Minibinder mutations against bacteriophage lambda head decoration protein D

The binder covered a surface of short helices and loops on bacteriophage lambda head decoration protein D from Flavobacteriaceae, where hydrophobic side chains lay among polar and charged ones. All structures and outcomes here came from a prediction model's assessment of the interface, and none was measured in an experiment.

Target sequence: MSQVNLDGTPKEISTDNDSIVIKEVLIDIPGGKSLDVSGYTPTDVIKAGHIIIEETATGELKPLNVTDDEYVSLPSLHTYKGVLIATVLKSKPLASVMLSGDVNEAASPYPVPSGAKTALTHILFTQD

Starting binder, 63 residues with two helices: SEEEERRREFNRRYREGNRELMLQLEEELKNVPDEEEKEEMFRRLEEKRKELRREILEYLRQQ

Modelled complex:
């Protein structure tokens, strides 16, 4: 039998943060990693599902910038790194980043670029 | 299956409700100069999400 919930009480949804866009995390960079948000201007929050890039020379993680509700092109000397797991304030950008897992693209904050999906080979982007 | 259809219905409803919560939060943050108050509003987001989830689950249970 399921040894699951001790008395048959239903489990709460364990990934309850921004769980609709983040369906499953297989590999991550744990929380407490500070994002470099200095160039990110569109809002005071960075939403779960946001594409995270890495500056090649430094390893610095950044939210891919957005103009007119669309991601900008990948800047030179950067690579796509992963996906933001939980929404954070820009003023306190301590983040967990998915490297491998399953993302509900329909719930993504901005349309996911095809280049990001091609580069992020360990992340499955699904619809609902 | 009924379970799969119910999961998709939950996801659709939660996504729509969460989008509205995030838009409201983003707009409210523009009107708040105090950084400590911004952090408190952001912390309350998780409580609002829990309420949204509970409301959707109750609605689906009654189906």
């Amino acid at each position: 039998m399921s040894q699951v919930n001790l008395d048959g009480t239903p489990k709460e949804i364990s990934t309850d943060n921004d769980s609709i866009v983040i369906k499953e995390v297989l590999i991550d960079i744990p929380g407490g990693k500070s994002l470099d948000v200095s160039g990110y201007t569109p809002t005071d929050v960075i939403k779960a599902g946001h594409i995270i890039i890495e500056e090649t020379a430094t390893g610095e993680l950044k939210p891919l910038n957005v103009t007119d509700d669309e991601y900008v092109s990948l800047p030179s000397l950067h690579t796509y790194k992963g996906v933001l797991i939980a929404t954070v304030l820009k003023s306190k950008p301590l983040a967990s980043v998915m490297l491998s897992g399953d993302v509900n693209e329909a719930a993504s904050p901005y349309p996911v670029p095809s280049g990001a999906k091609t580069a992020l080979t360990h992340i499955l982007f699904t619809q609902d | 299956s009924e379970e799969e259809e119910r999961r998709r219905e939950f996801n659709r409803r939660y996504r729509e409700g969460n989008r509205e919560l995030m838009l409201q939060l983003e707009e409210e943050l523009k009107n708040v100069p105090d950084e400590e108050e911004k952090e408190e509003m952001f912390r309350r987001l998780e409580e609002k999400r829990k309420e949204l989830r509970r409301e959707i689950l109750e609605y689906l249970r009654q189906q």

Each step mutated the reference, meaning the best binder up to that point.

Step 1. Arg15 to Lys shortened a first-helix residue that rested on target Ala106 and Ala107 and formed a salt bridge with Asp128. Predicted affinity was lower, and the binder could not be placed reliably. Lysine kept the charge, so arginine's reach may have mattered in this version of the interface.

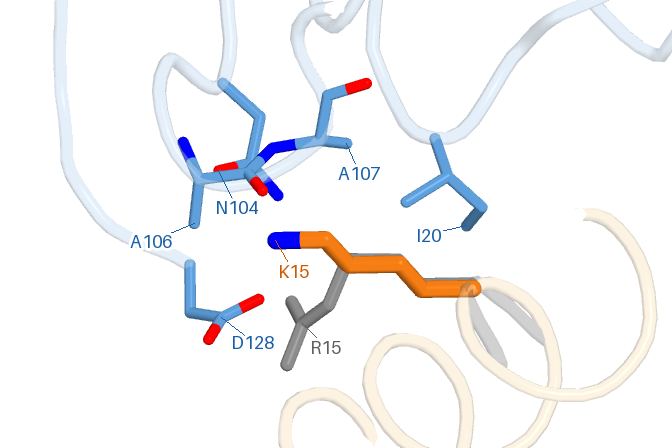
Arg15 to Lys overlaid on the reference pose near target Ala106, Ala107 and Asp128, with the old side chain gray, the new one orange and target residues blue. Each close-up shows one of several predicted models, with close polar atoms joined by dashes; the text goes by what most predictions agree on, which may be fewer bonds.

Step 2. Glu39 to Lys and Lys50 to Met changed the second helix, where Glu39 grazed target Leu89 and Lys50 had no stable partner. The modelled interaction got weaker, with no dependable pose. Repulsion between the new lysine and target Lys92 was a possible cause, but neither mutation was tested alone.

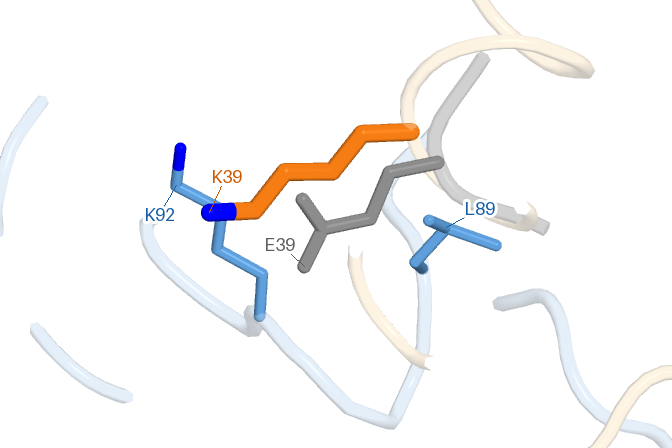
Glu39 to Lys overlaid on the reference pose beside target Leu89 and Lys92.

Step 3. Glu26 to Ile replaced a first-helix acid that touched target Thr43 and Val45 and paired with Lys47. The change was computed to be unfavorable, leaving the binder's position uncertain. Isoleucine's side chain can form neither salt bridges nor hydrogen bonds, which probably made it a poor match for this loop.

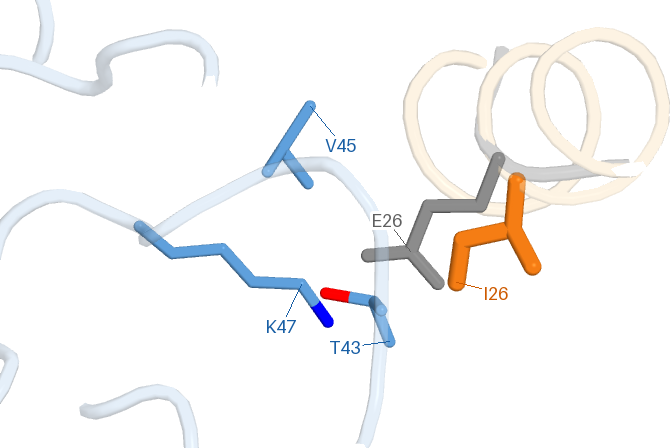
Glu26 to Ile superimposed on the reference near target Thr43, Val45 and Lys47.

Step 4. Arg49 to His altered the second-helix residue that formed a salt bridge with target Asp18. The variant was inferior by the score, and no clear binding arrangement emerged. Histidine, shorter and mostly neutral, probably could not maintain the bridge.

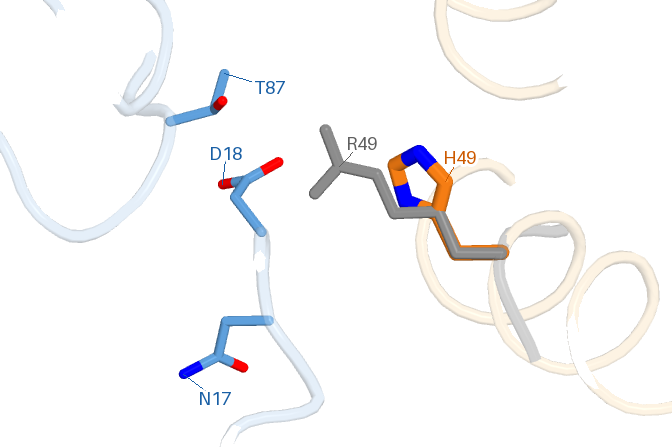
Arg49 to His overlaid on the reference pose near target Asn17, Asp18 and Thr87.

Step 5. Arg49 to Gln put a neutral amide in place of the same partner of target Asp18. The predicted effect was negative, and the placement was again unreliable. Together with histidine, this suggested that polarity could not substitute for a long, positive side chain.

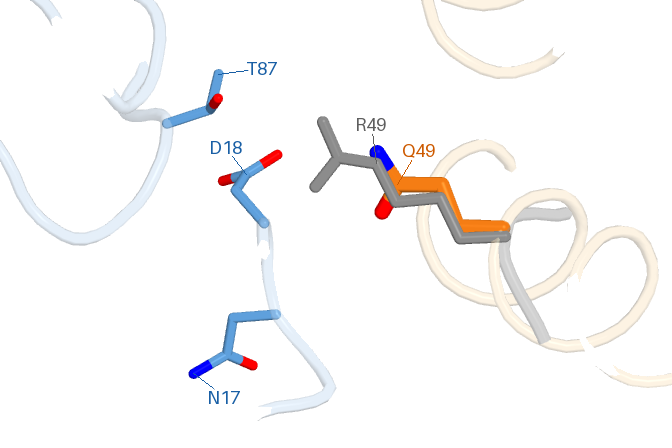
Arg49 to Gln superimposed on the reference near target Asn17, Asp18 and Thr87.

Step 6. Glu46 to Gln and Lys50 to Gly came together in the second helix. Glu46 had brushed target Asp16 and Asn17, while Lys50 made no lasting contact. The modelled interaction got stronger, and both mutations entered the reference. Gln46 hydrogen-bonded through its backbone to target Asn17, which Gly50 lightly touched. Removing an acid near target Asp16 or making room for Asn17 could have helped, but the contributions were not separated.

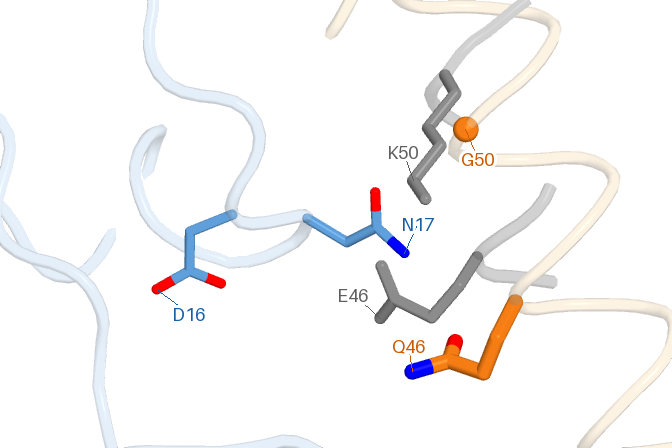
Glu46 to Gln and Lys50 to Gly beside target Asp16 and Asn17.

Step 7. Lys38 to Arg accompanied Arg49 to Gln in the second helix. Lys38 skimmed target Asp44, Leu89 and Ser91; Arg49 now lay against target Asn17, bonded to its backbone and still paired with Asp18. Predicted affinity was much lower, with no trustworthy pose. Loss of the Arg49 contacts was the likely cause, given step 5, although binder Arg38 may have contributed.

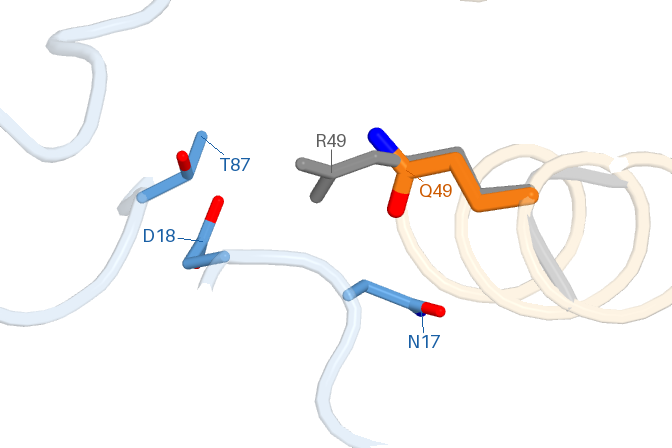
Arg49 to Gln overlaid on the reference pose beside target Asn17, Asp18 and Thr87.

Step 8. Met22 to Phe placed a ring where the first helix met target Lys47 and Thr87. Superior by the score, this variant became the reference. Phe22 kept those contacts and added target Val45, probably covering the patch more fully. Binder Arg15 and Glu26 traded their salt bridges for hydrogen bonds to the backbones of target Ala106 and Asp44, respectively, and Glu26 came close to the like charge of Asp44.

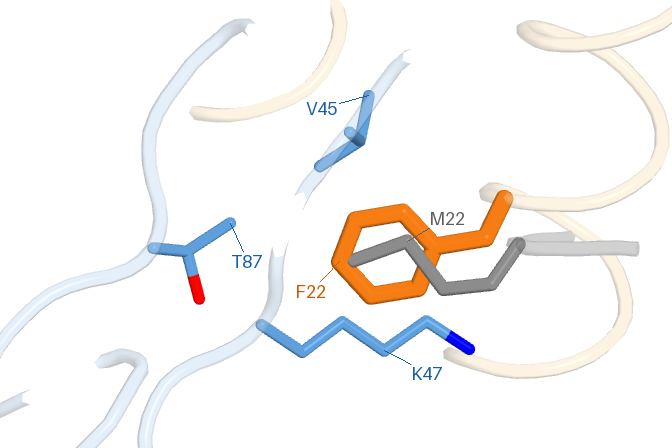
Met22 to Phe among target Val45, Lys47 and Thr87.

Step 9. Tyr14 to Trp enlarged a first-helix residue that sat against target Asn17 and Ile20 and hydrogen-bonded to the Asn17 backbone. The predicted effect was strongly negative. Tryptophan still touched both residues but lacked the hydrogen bond, and the backbone bond from binder Gly50 to target Asn17 also disappeared. Binder Asn11 moved from target Ile20 to Asn104 and Ala106. Tyrosine's hydroxyl and smaller ring apparently suited this site better.

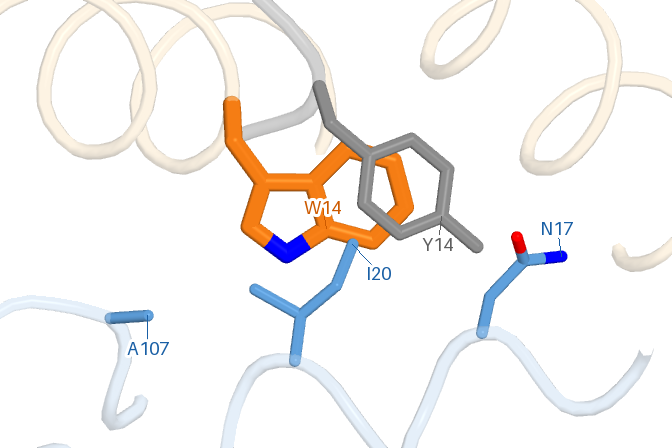
Tyr14 to Trp near target Asn17, Ile20 and Ala107.

Step 10. Phe42 to Leu reduced a second-helix side chain nestled against target Val45, Thr87, Val88 and Leu89. The modelled interaction got far weaker, and the binder had no well-defined position. Although hydrophobic, leucine was probably too small to span this patch.

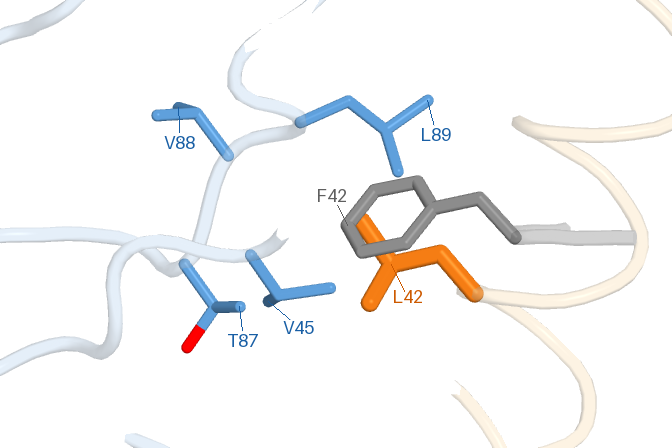
Phe42 to Leu beside target Val45, Thr87, Val88 and Leu89.

Step 11. Arg15 to Asn and Glu26 to Met changed the first helix. Arg15 touched target Ala107 and bonded to the Ala106 backbone; Glu26 contacted target Thr43 and Asp44 and bonded to the Asp44 and Val45 backbone. The pair was computed to be highly unfavorable and gave no reliable complex. Asparagine may have been too short, and methionine lacked the carboxylate oxygens, but either could have been responsible.

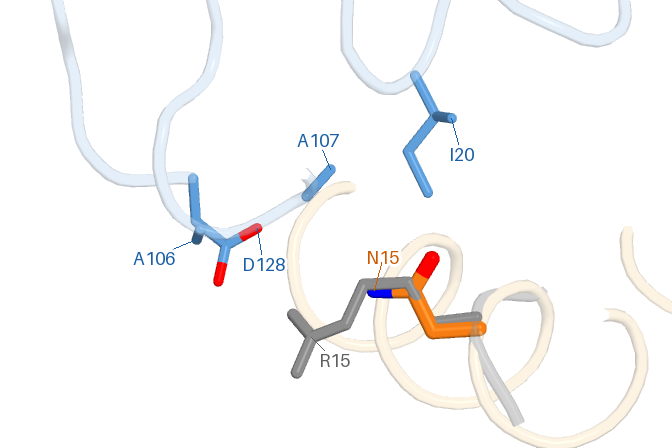
Arg15 to Asn superimposed on the reference near target Ile20, Ala106, Ala107 and Asp128.

Step 12. Phe42 to Arg swapped the ring on target Val45, Thr87, Val88 and Leu89 for a charged group. Predicted affinity was far lower, and the binding arrangement was unresolved. This largely nonpolar patch probably offered little compensation for burying a charge.

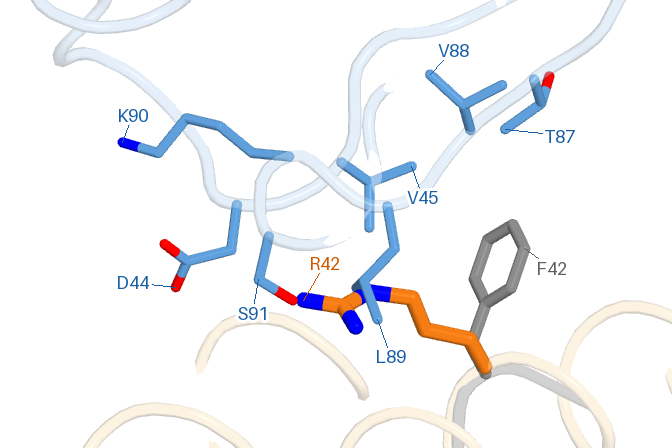
Phe42 to Arg overlaid on the reference pose near target Val45, Thr87, Val88 and Leu89.

Step 13. Glu26 to Ala truncated the residue that touched target Thr43 and Asp44 and bonded to the Asp44 and Val45 backbone. By the score it was greatly inferior, with no convincing placement. The hydrogen bonds seemingly outweighed any repulsion between binder Glu26 and target Asp44.

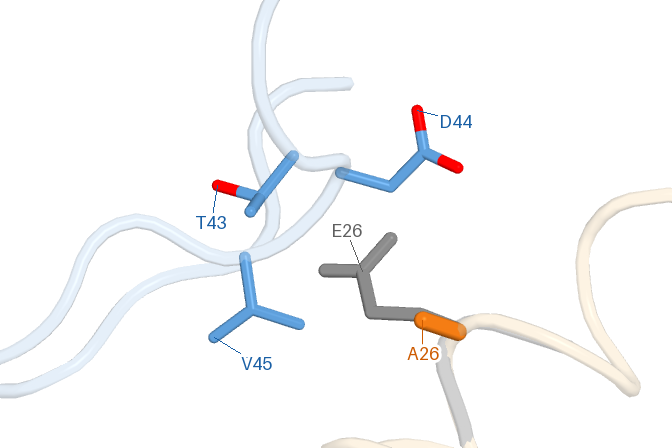
Glu26 to Ala superimposed on the reference beside target Thr43, Asp44 and Val45.

Step 14. Arg53 to Glu reversed a second-helix charge that by now only grazed target Asp16 and Asn17. The modelled interaction became much weaker and the pose uncertain. The new acid was probably repelled by target Asp16, with which arginine had paired in the starting design.

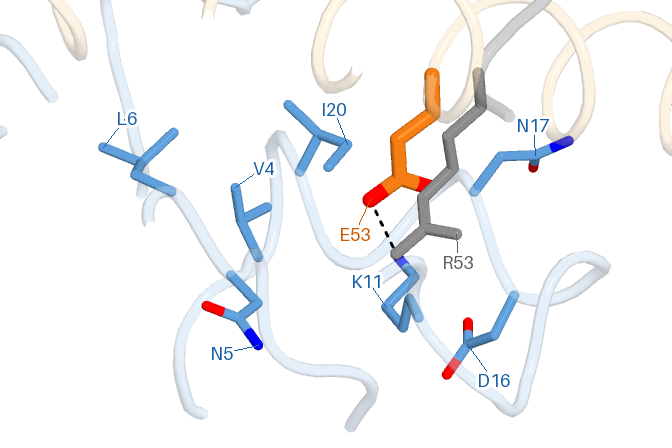
Arg53 to Glu near target Asp16, Asn17 and Ile20.

Step 15. Arg15 to Lys was tried again, with arginine now touching target Ala107 and bonding to the Ala106 backbone. Predicted affinity was higher, and the mutation joined the reference. Lysine preserved those contacts and also reached target Ile20. Unlike in step 1, there was no salt bridge with target Asp128 to lose, which may explain why the same mutation had opposite effects.

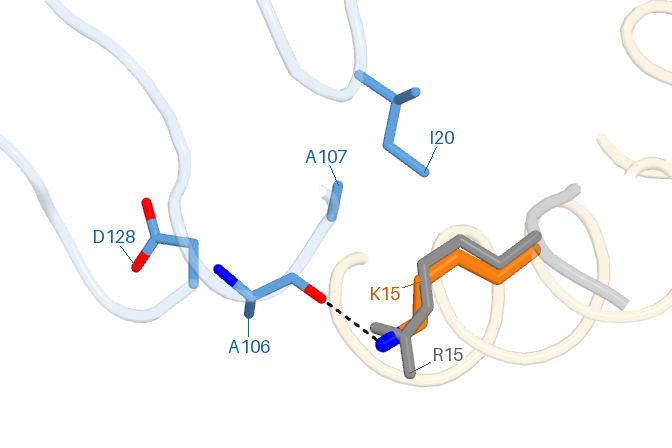
Arg15 to Lys among target Ile20, Ala106, Ala107 and Asp128.

Step 16. Asp34 to Ser changed a residue in the loop between the binder's helices that had no persistent target contact. The predicted effect was large and negative. Serine found no steady partner either, but the binder shifted: its Lys15 left target Ala107, and its Glu26 lost the bond to the target Asp44 backbone. Direct contacts did not explain the shift, though the loop may have helped position the helices.

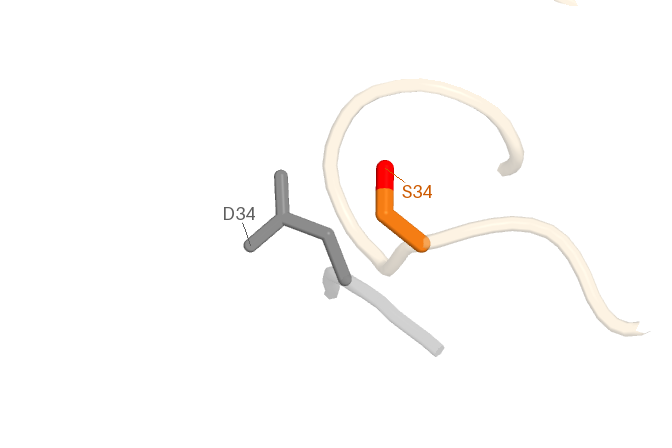
Asp34 to Ser, with no target residue near enough to be drawn.

Step 17. Tyr14 to Trp was repeated with Lys15 in the binder, while tyrosine still contacted target Asn17 and Ile20 and bonded to the Asn17 backbone. It was again computed to be very unfavorable. Tryptophan retained the packing, but hydrogen bonds to target Asn17 vanished from binder positions 14, 49 and 50. New contacts from binder Phe10 and Asn11 apparently could not replace that network.

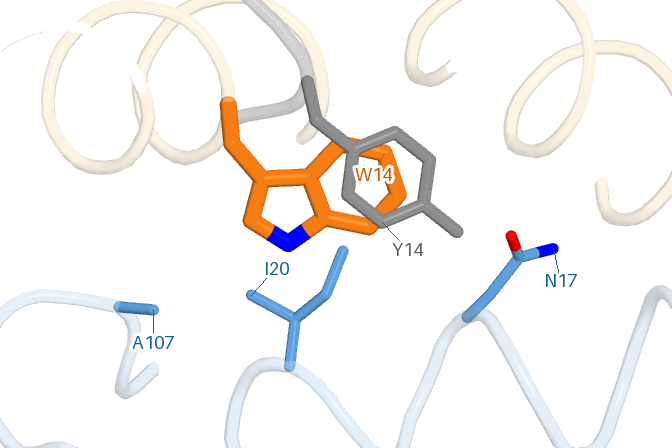
Tyr14 to Trp beside target Asn17, Ile20 and Ala107.

Step 18. Phe42 to Leu was also repeated, with the ring still lying on target Val45, Thr87, Val88 and Leu89. Predicted affinity fell sharply. Leucine reached only Leu89, supporting the idea that it was too small. Binder Tyr14 and Lys15 also lost some packing, and gains such as a salt bridge from binder Arg7 to target Asp128 did not compensate.

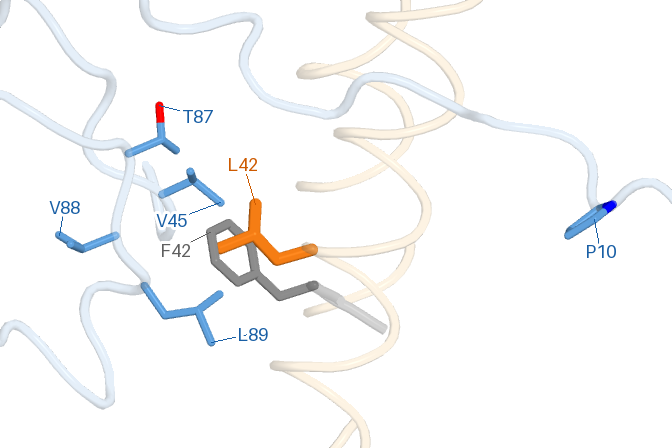
Phe42 to Leu near target Val45, Thr87, Val88 and Leu89.

The best design was the reference from step 15, carrying Arg15 to Lys, Met22 to Phe, Glu46 to Gln and Lys50 to Gly. Its interface was confidently modelled, and its predicted affinity was far higher than that of the starting binder.

Final sequence: SEEEERRREFNRRYKEGNRELFLQLEEELKNVPDEEEKEEMFRRLQEKRGELRREILEYLRQQ

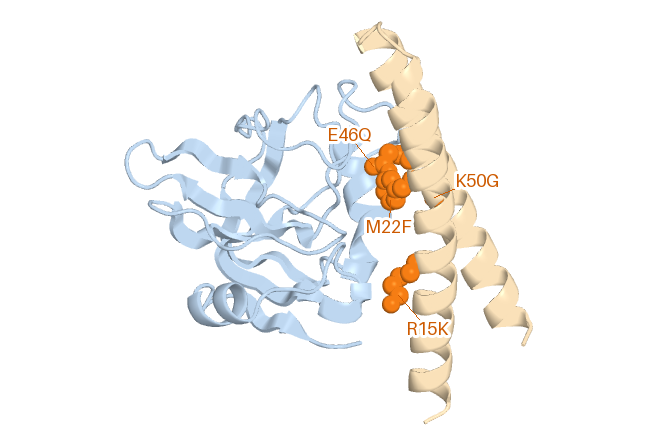
The whole final complex, with the target pale blue, the binder pale orange and side chains that differ from the start as orange spheres.

The predictions favored phenylalanine at binder positions 22 and 42, covering the target surface around Val45, Thr87 and Leu89. They also favored a hydrogen-bond network around target Asn17, built from binder Tyr14, Arg49 and the backbones of Gln46 and Gly50, with Arg49 also pairing with target Asp18. Binder Glu26 held the target backbone at Asp44 and Val45. Position 15 suited a long, positive side chain near target Ala106, with lysine preferred only after the other retained mutations were in place. Binder Glu35 and Glu39 added polar contacts with target Ser91 and Lys92, respectively. The predictions disfavored tryptophan at binder position 14, nonpolar residues at 26, serine at 34, a smaller or charged side chain at 42, loss of arginine at 49 and an acid at 53.